Nanobody design against a lipocalin-like protein from Cytophagales

The site on this lipocalin-like domain-containing protein from Cytophagales poses a problem of mixed chemistry. Its strands and loops present tryptophan and aliphatic side chains, with aspartates close by. A binder has to cover the nonpolar surface while leaving the charged groups and exposed backbone either in water or paired with suitable partners.

Target sequence, which may be one domain of the protein: MKLFFIFIIFQFYSINDDLLYGKWKLYRSESFENILTSKNFQLQDEAQQQALAETFSKIIDGYFYDFKKDTAVFTDFKNYEIIELKGLWWTDGDTLIIGQINKISVQKYLITELNKSELHLKMINPRDGLVFKSRMMFKRED

Starting nanobody (VHH) sequence: DVQLVESGGGLVQPGGSLRLSCAASESTFSGYTWAWYRQGPGEQRELVAVIGSSGRESYADSVKGRFTISRDNAKNMVYLLMSNLRPEDTAVYYCNRVDGGPWGQGTQVTVSS

Backbone model:
Amino acid sequence: MKLFFIFIIFQFYSINDDLLYGKWKLYRSESFENILTSKNFQLQDEAQQQALAETFSKIIDGYFYDFKKDTAVFTDFKNYEIIELKGLWWTDGDTLIIGQINKISVQKYLITELNKSELHLKMINPRDGLVFKSRMMFKRED
Amino acid sequence: DVQLVESGGGLVQPGGSLRLSCAASESTFSGYTWAWYRQGPGEQRELVAVIGSSGRESYADSVKGRFTISRDNAKNMVYLLMSNLRPEDTAVYYCNRVDGGPWGQGTQVTVSS
């Protein structure tokens, strides 16, 4: 009778943050889609619906992260306009962390997909650490 | 509660060097991301350097290549080695957890000829 020695090796794989380098453009926001398909949105008149959809499209078109070795240039939405910000970035496991340079503000995201062409992020609530269900989905710009 | 004591500041000539230290009373020090901030006269506090729990370092463009952040998890210490100092580096320097709570008193760095 032969003894089988089963060797189960559990390897803990961390996110390869070298894949983050470069520019990533938002192409899809599940939060925006949820709003545009909501009952509350459907109760608005057609002019209000169109204005909101155009605003979301404008935000998506201008929303990016550009990761360099230590710093990132990225966008945020303020007063119905896209603003450009700078920060330091790093990772802890599969968490992406961005600290703004000129403001005491830290943004945390769970990385749910990262490969050569796709980056998917879920926001982490800074108050309770809970991960939002909606994804922000980015394509690499080259 | 976290208690933070910054030290190692002083008056130095341009081109000089200083090593800042931060003693933290945090029992889970090794699990946190630590940072140095600075606040110049009449300015907002700005993020200067970061060191993650994995040891990854990140630097603001204004200090990259001149400053080095480090940590000693056994001693609950964070350091900032500053070299080739310039007058615009004059500020009160603070350490903190990146998501951290109360600030320490800071340590004054003055770069003047």
């Amino acid at each position: 009778m032969k003894l089988f020695f089963i060797f189960i090796i559990f390897q803990f794989y961390s996110i390869n943050d070298d894949l983050l380098y470069g520019k990533w453009k938002l192409y899809r926001s599940e939060s925006f889609e949820n709003i545009l398909t909501s009952k509350n949105f459907q109760l608005q008149d057609e002019a209000q619906q169109q204005a909101l959809a155009e605003t979301f499209s404008k935000i998506i078109d201008g929303y990016f992260y550009d990761f360099k070795k230590d710093t990132a240039v990225f966008t945020d939405f303020k007063n119905y306009e896209i603003i450009e910000l700078k920060g330091l970035w790093w990772t802890d496991g599969d968490t992406l962390i961005i600290g703004q340079i000129n403001k005491i503000s830290v943004q945390k995201y769970l990385i749910t997909e990262l490969n050569k062409s796709e980056l998917h992020l879920k926001m982490i609530n800074p108050r309770d650490g809970l991960v939002f269900k909606s994804r922000m989905m980015f394509k690499r710009e080259d | 509660d976290v208690q933070l004591v910054e030290s190692g500041g002083g008056l130095v000539q341009p081109g000089g060097s200083l090593r800042l230290s931060c003693a933290a009373s945090e029992s889970t020090f090794s699990g946190y991301t630590w940072a140095w901030y600075r606040q110049g006269p009449g300015e907002q506090r700005e993020l200067v350097a970061v060191i993650g729990s994995s040891g990854r370092e990140s630097y603001a463009d204004s200090v990259k290549g001149r400053f080095t952040i480090s940590r000693d998890n056994a001693k609950n210490m964070v350091y900032l080695l500053m070299s080739n100092l310039r007058p615009e580096d004059t500020a009160v320097y603070y350490c903190n957890r990146v998501d951290g709570g109360p600030w320490g008193q800071g340590t004054q760095v003055t770069v003047s000829s």

All structures and rankings here are computed predictions, and none has been confirmed by experiment. Numbering runs sequentially along each chain and follows no antibody scheme. Target residues are always labelled as such, and all others belong to the binder. Each candidate is made from the working design, the best so far, and compared with it. The first working design is the starting nanobody, which has no reliably predicted position on the target.

1. Arg56→Pro, in CDR2, ranks worse than the starting design. Neither version docks with confidence, so no contacts explain the difference. Proline removes a positive charge and restricts the loop backbone, and either change could contribute. The starting design stays in place.

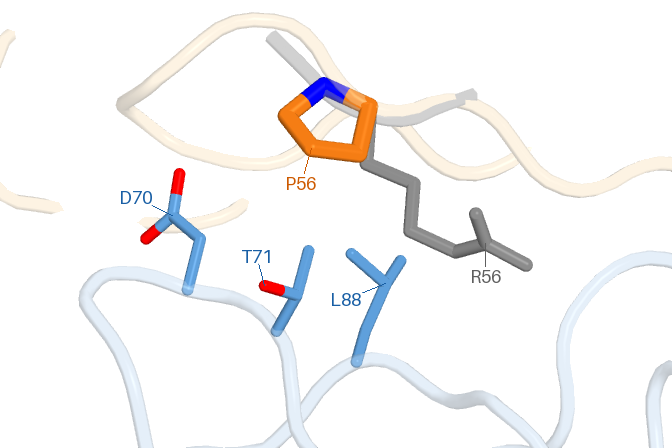
Arg56→Pro is shown with the old binder laid onto the new pose, the old side chain in gray, the new one in orange and target Asp70, Thr71 and Leu88 in blue. Here and below, any dashes link polar atoms that lie close in one sampled model; the text goes by what most predictions agree on, which may be fewer bonds.

2. Arg56→Lys/Glu57→His, both in CDR2, ranks better and becomes the working design. A defined complex now appears, in which Lys56 forms a salt bridge with target Asp17 and a hydrogen bond to target Thr91, while His57 just grazes target Asp70. Lysine may fit its partners better than the broader arginine does, and removing Glu57 may ease repulsion from an acidic surface. Because the substitutions arrive together, neither can take sole credit.

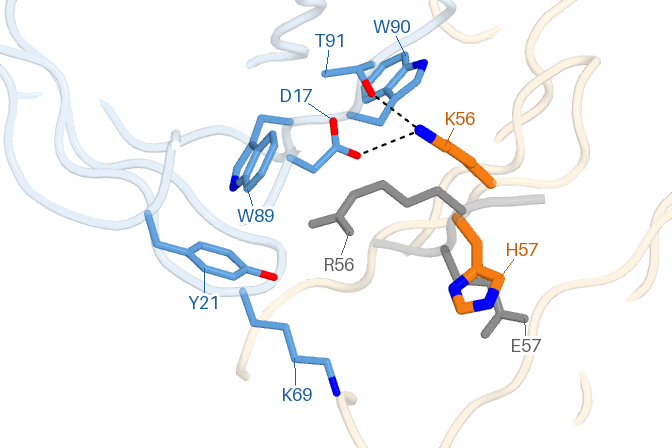
Arg56→Lys/Glu57→His is shown with target Asp17, Tyr21, Lys69, Trp89, Trp90 and Thr91.

3. With Thr33→Ile, in CDR1, the design ranks far worse. Thr33 rests against target Trp90, whereas the isoleucine variant cannot be placed reliably. A more hydrophobic residue might seem a natural partner for tryptophan, but this one gives up a hydroxyl and adds bulk. The result suggests that polarity, small size or both matter here, and Thr33 stays.

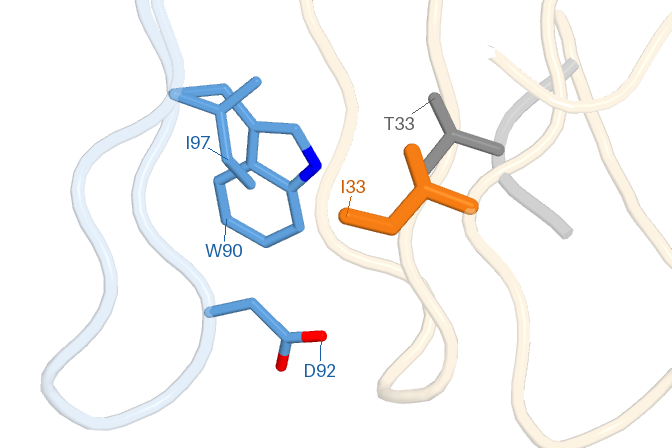
Thr33→Ile is shown beside target Trp90, Asp92 and Ile97.

4. Tyr59→Arg, in CDR2, leaves the ranking about the same. Tyr59 makes only glancing contact with target Asp70 and Leu88. Arginine forms a salt bridge with that aspartate, but framework Lys64 loses both its own salt bridge and its packing there. One cation appears to replace another with no net benefit, so the substitution is not adopted.

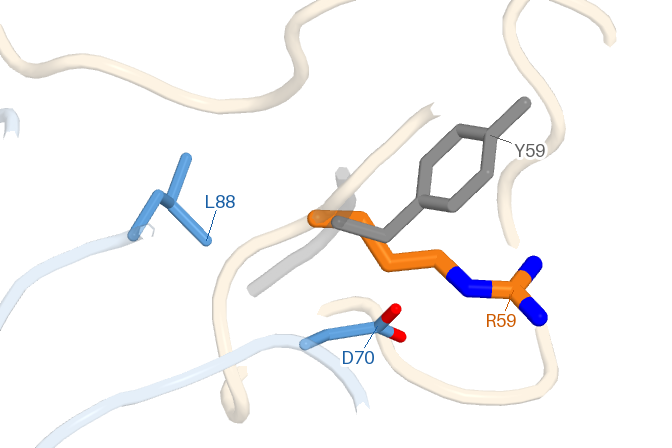
Tyr59→Arg is shown with target Asp70 and Leu88.

5. Lys56→Thr, in CDR2, ranks worse. The lysine links to target Asp17 and Thr91, and without it the predicted docking becomes uncertain. Threonine is uncharged and probably too short to reach the same partners. Since His57 is still present, the histidine is evidently not enough to hold the complex with threonine beside it. Lys56 is retained.

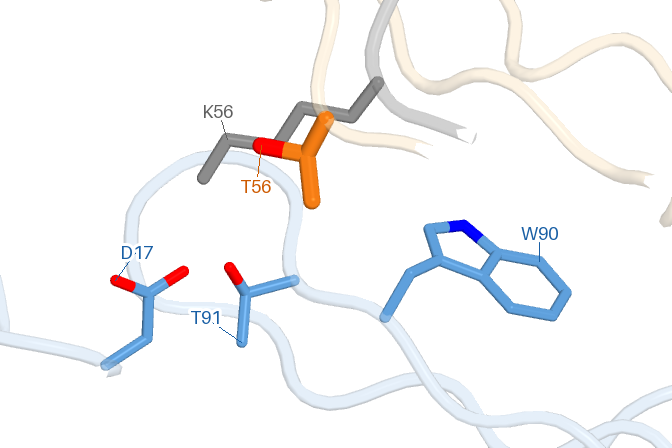
Lys56→Thr is shown near target Asp17, Trp90 and Thr91.

6. The pair Tyr59→Leu/Asp99→Leu, in CDR2 and CDR3 respectively, ranks far worse and is dropped. In the working design, Tyr59 only brushes target Asp70 and Leu88, and Asp99 scarcely meets target Val106. The variant has no dependable placement, a loss that such light contacts do not explain. An effect on loop conformation is possible, and either substitution could be responsible.

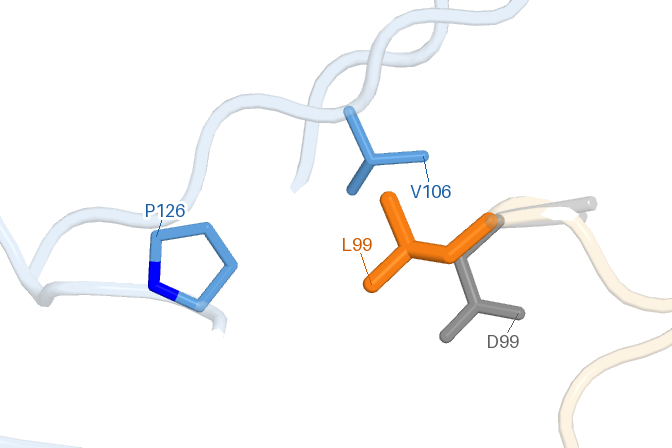
Asp99→Leu is shown near target Val106 and Pro126, with the variant laid onto the earlier design's pose.

7. Thr33→Asp, in CDR1, ranks better and is carried forward. Aspartate keeps the packing that threonine has against target Trp90 and adds a hydrogen bond to it. Although tryptophan is largely nonpolar, its indole NH is a donor for which a carboxylate is a good acceptor. That pairing plausibly accounts for the gain, even on a target surface with several acidic groups of its own.

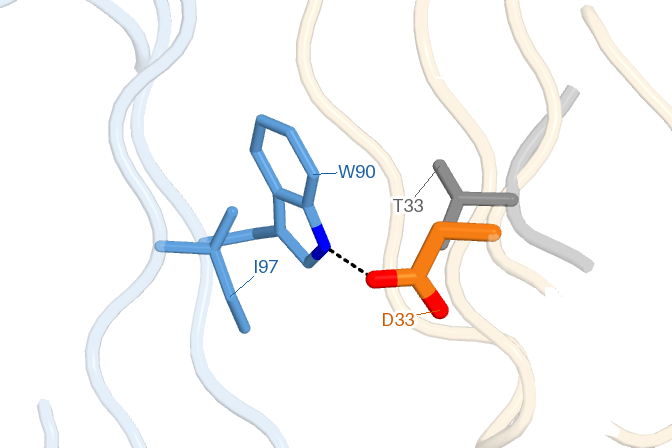
Thr33→Asp is shown with target Trp90 and Ile97.

8. After Ser54→Asn, in CDR2, the ranking is essentially unchanged. Ser54 lies at the edge of contact with target Thr91 and Asp92, and the longer asparagine makes a hydrogen bond to the backbone of target Thr91. The new bond may do little more than replace one to water. The working design keeps serine.

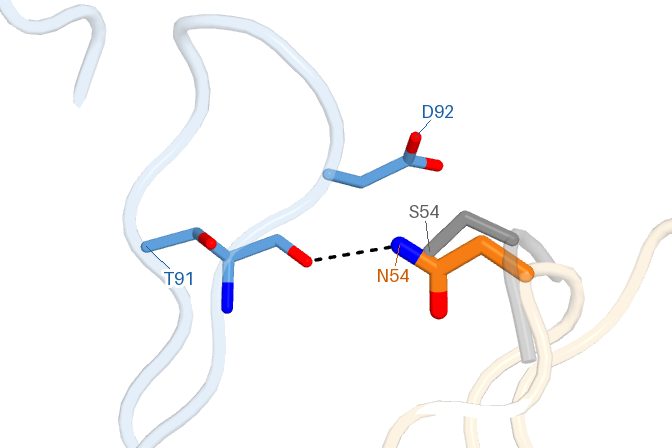
Ser54→Asn is shown beside target Thr91 and Asp92.

9. Asp33→Leu, in CDR1, ranks far worse. Aspartate both lies against target Trp90 and hydrogen bonds to it, while leucine yields no convincing complex. The two side chains branch in a similar way, but that of leucine cannot accept a hydrogen bond. Taken with the isoleucine result, this points to a preference for a compact polar residue, and Asp33 remains.

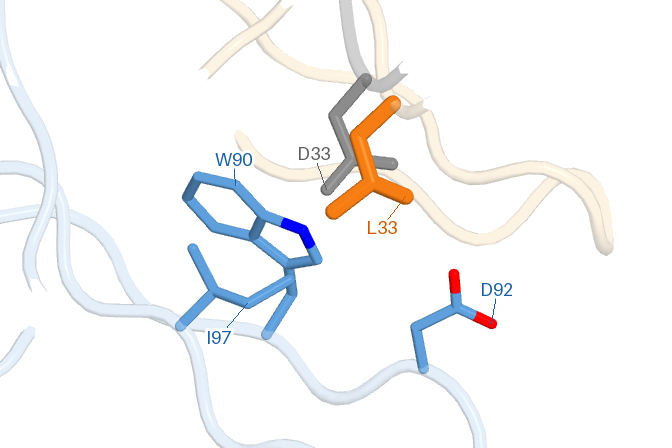
Asp33→Leu is shown with target Trp90, Asp92 and Ile97.

10. The candidate carrying Ser58→Met, in CDR2, ranks far worse. Ser58 sits against target Asp70 and Leu88 and hydrogen bonds to the backbone of target Trp89. With methionine, the nanobody no longer settles into a credible position. Serine's short reach implies a close approach between the chains, which may leave too little room for a long side chain. The hydroxyl is lost too, and this candidate cannot separate the two effects. It is set aside.

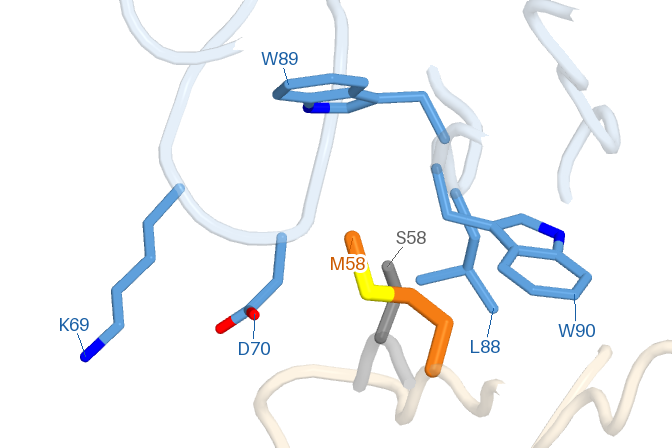
Ser58→Met is shown among target Lys69, Asp70, Leu88, Trp89 and Trp90.

11. Val98→Phe, in CDR3, ranks far worse. Valine packs against target Trp90 and Val106, and phenylalanine extends that contact to target Ile97 and Gly99. Elsewhere, however, Asp33 loses its hydrogen bond to target Trp90. Ser58 also loses its packing against target Asp70 and trades its hydrogen bond to the backbone of target Trp89 for one to the backbone of target Asp70. The larger ring seems to shift the interface, costing more in the other loops than it gains locally. Val98 stays.

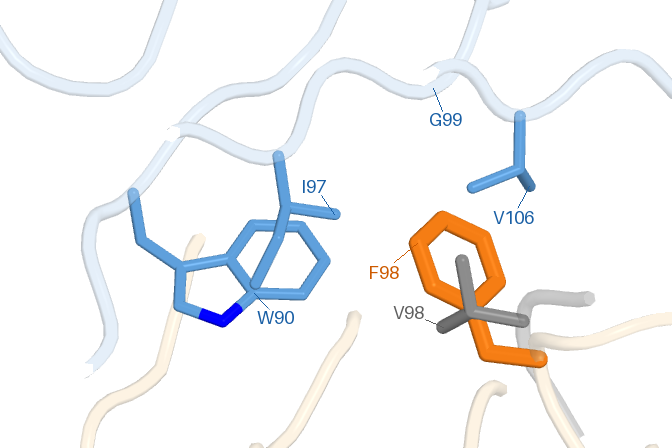
Val98→Phe is shown with target Trp90, Ile97, Gly99 and Val106.

12. Tyr59→Phe/Val98→Ile, in CDR2 and CDR3, ranks about level with the working design. Phe59 skims target Asp70, Thr71 and Leu88 just as tyrosine does, and Ile98 preserves valine's packing against target Trp90 and Val106. Unless opposing effects cancel, the tyrosine hydroxyl is dispensable and position 98 has room for a slightly larger aliphatic group. Neither substitution is carried forward.

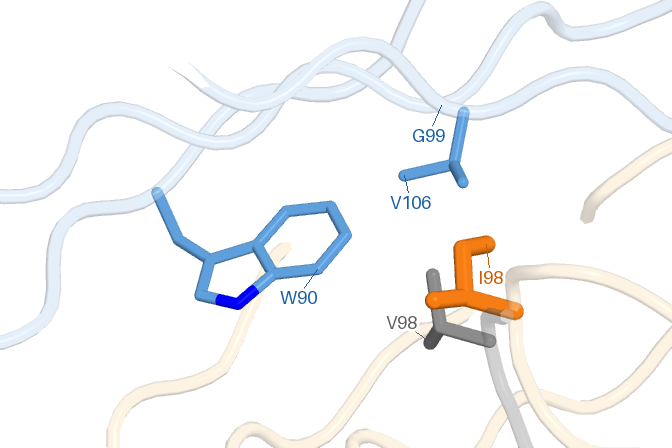
Val98→Ile is shown beside target Trp90, Gly99 and Val106.

13. With Gly52→Arg, in CDR2, the candidate ranks far worse. Gly52 makes marginal contact with target Trp90, and the arginine variant has no trustworthy docking. Glycine may be useful for the space it leaves beside the indole, or for a backbone shape that other residues adopt less easily. It is retained.

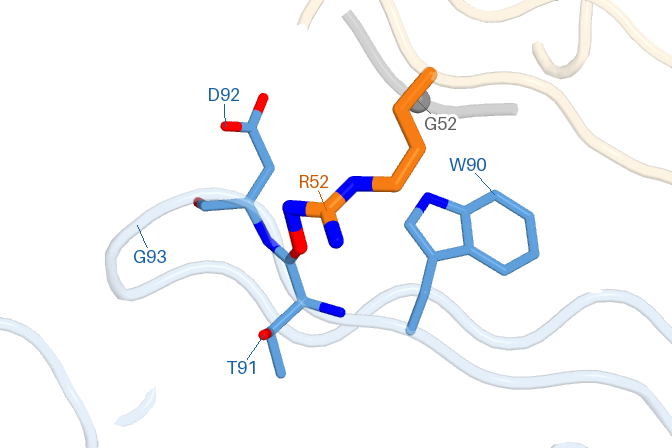
Gly52→Arg is shown near target Trp90, Thr91, Asp92 and Gly93.

14. Ser58→Leu, in CDR2, ranks far worse and is discarded. Serine's contacts with target Asp70, Leu88 and Trp89 give way to an uncertain placement of the whole nanobody. Leucine could in principle pair well with target Leu88, but like methionine it adds bulk and removes the hydroxyl. Crowding and the missing hydrogen bond both remain possible explanations.

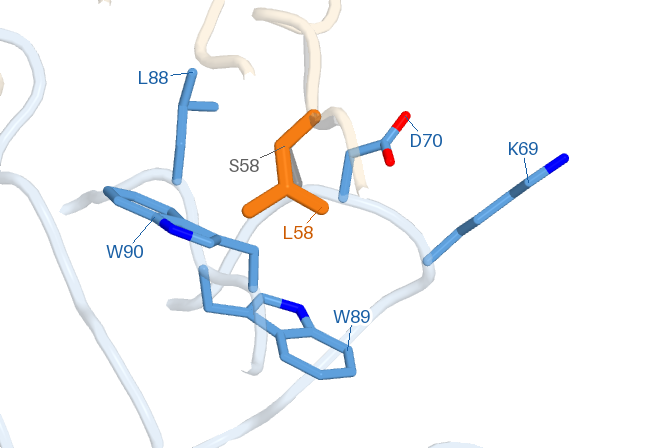
Ser58→Leu is shown among target Lys69, Asp70, Leu88, Trp89 and Trp90, with the variant laid onto the earlier design's pose.

15. Ser58→Pro, in CDR2, ranks far better and enters the working design. Proline gives up the hydrogen bond to the backbone of target Trp89, keeps the packing against target Asp70 and Leu88, and adds contact with target Trp90. The rest of the loop adjusts as well. Ser54 now hydrogen bonds to the backbone of target Thr91 and rests against target Asp92, while Lys56 loses its bond to target Thr91 and gains packing against target Trp90. Since the serine hydroxyl proves dispensable here, size or shape is the likelier problem with methionine and leucine. Proline's compact ring probably fits the narrow space and may steady the loop in a favorable conformation.

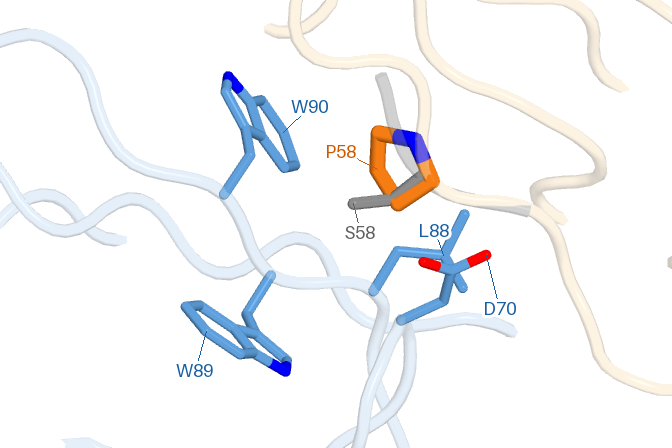
Ser58→Pro is shown with target Asp70, Leu88, Trp89 and Trp90.

16. Asp33→Phe/Pro58→Trp, in CDR1 and CDR2, ranks far worse and is not kept. It removes the aspartate that hydrogen bonds to target Trp90 and the proline that nestles against target Asp70, Leu88 and Trp90, and no reliable complex remains. The damage cannot be assigned to one substitution, although it agrees with the earlier results for larger hydrophobic residues at both positions.

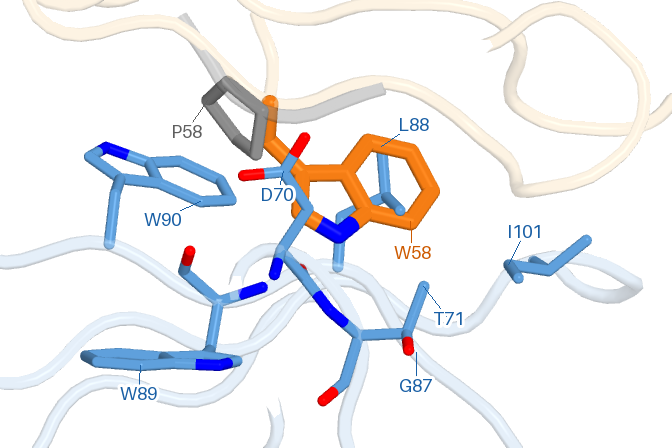
Pro58→Trp is shown with target residues including Asp70, Leu88, Trp90 and Ile101, with the variant laid onto the earlier design's pose.

The best design overall is candidate 15, which carries Thr33→Asp/Arg56→Lys/Glu57→His/Ser58→Pro. It ranks far better than the starting nanobody, and its interface is predicted with confidence.

Final sequence: DVQLVESGGGLVQPGGSLRLSCAASESTFSGYDWAWYRQGPGEQRELVAVIGSSGKHPYADSVKGRFTISRDNAKNMVYLLMSNLRPEDTAVYYCNRVDGGPWGQGTQVTVSS

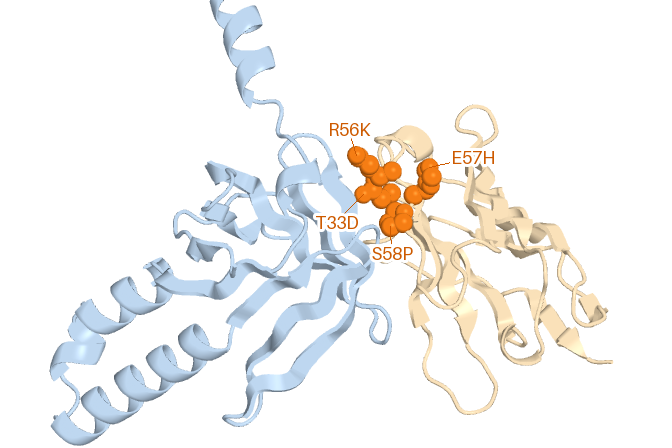
The whole final complex is shown with the target in pale blue, the binder in pale orange and the side chains that differ from the start as orange spheres.

The predictions favor a binder that fits closely around target Trp90, here through Asp33, Val50, Lys56, Pro58 and Val98. Position 33 does best with a small polar acceptor, aspartate ranking above threonine. Position 58 favors compact, rigid proline, and position 56 favors lysine, which also reaches target Asp17. Position 98 suits valine and appears to tolerate isoleucine, while glycine is the supported choice at position 52. The separate value of His57 is unknown.

Around this core, the modelled interface draws on the framework. Tyr37, Arg45 and Trp103 pack against target Ile104, and Glu46 meets target Ile101. Leu47 covers target Leu88, Gly99 and Ile101 and shares a main-chain hydrogen bond with the last of these. Target Asp70 takes a salt bridge from Lys64 and a hydrogen bond from the backbone of CDR2 residue Tyr59. No candidate varies these framework residues, so their preferences are untested.

The predictions disfavor hydrophobic replacements at position 33, long or bulky side chains at 52 and 58, loss of the positive charge at 56, and an aromatic ring at 98. They show no clear benefit from the new side-chain polar contacts tried at 54 and 59. On this surface, they favor side chains that fit the available space and preserve the neighboring interactions over those that simply offer more contact area.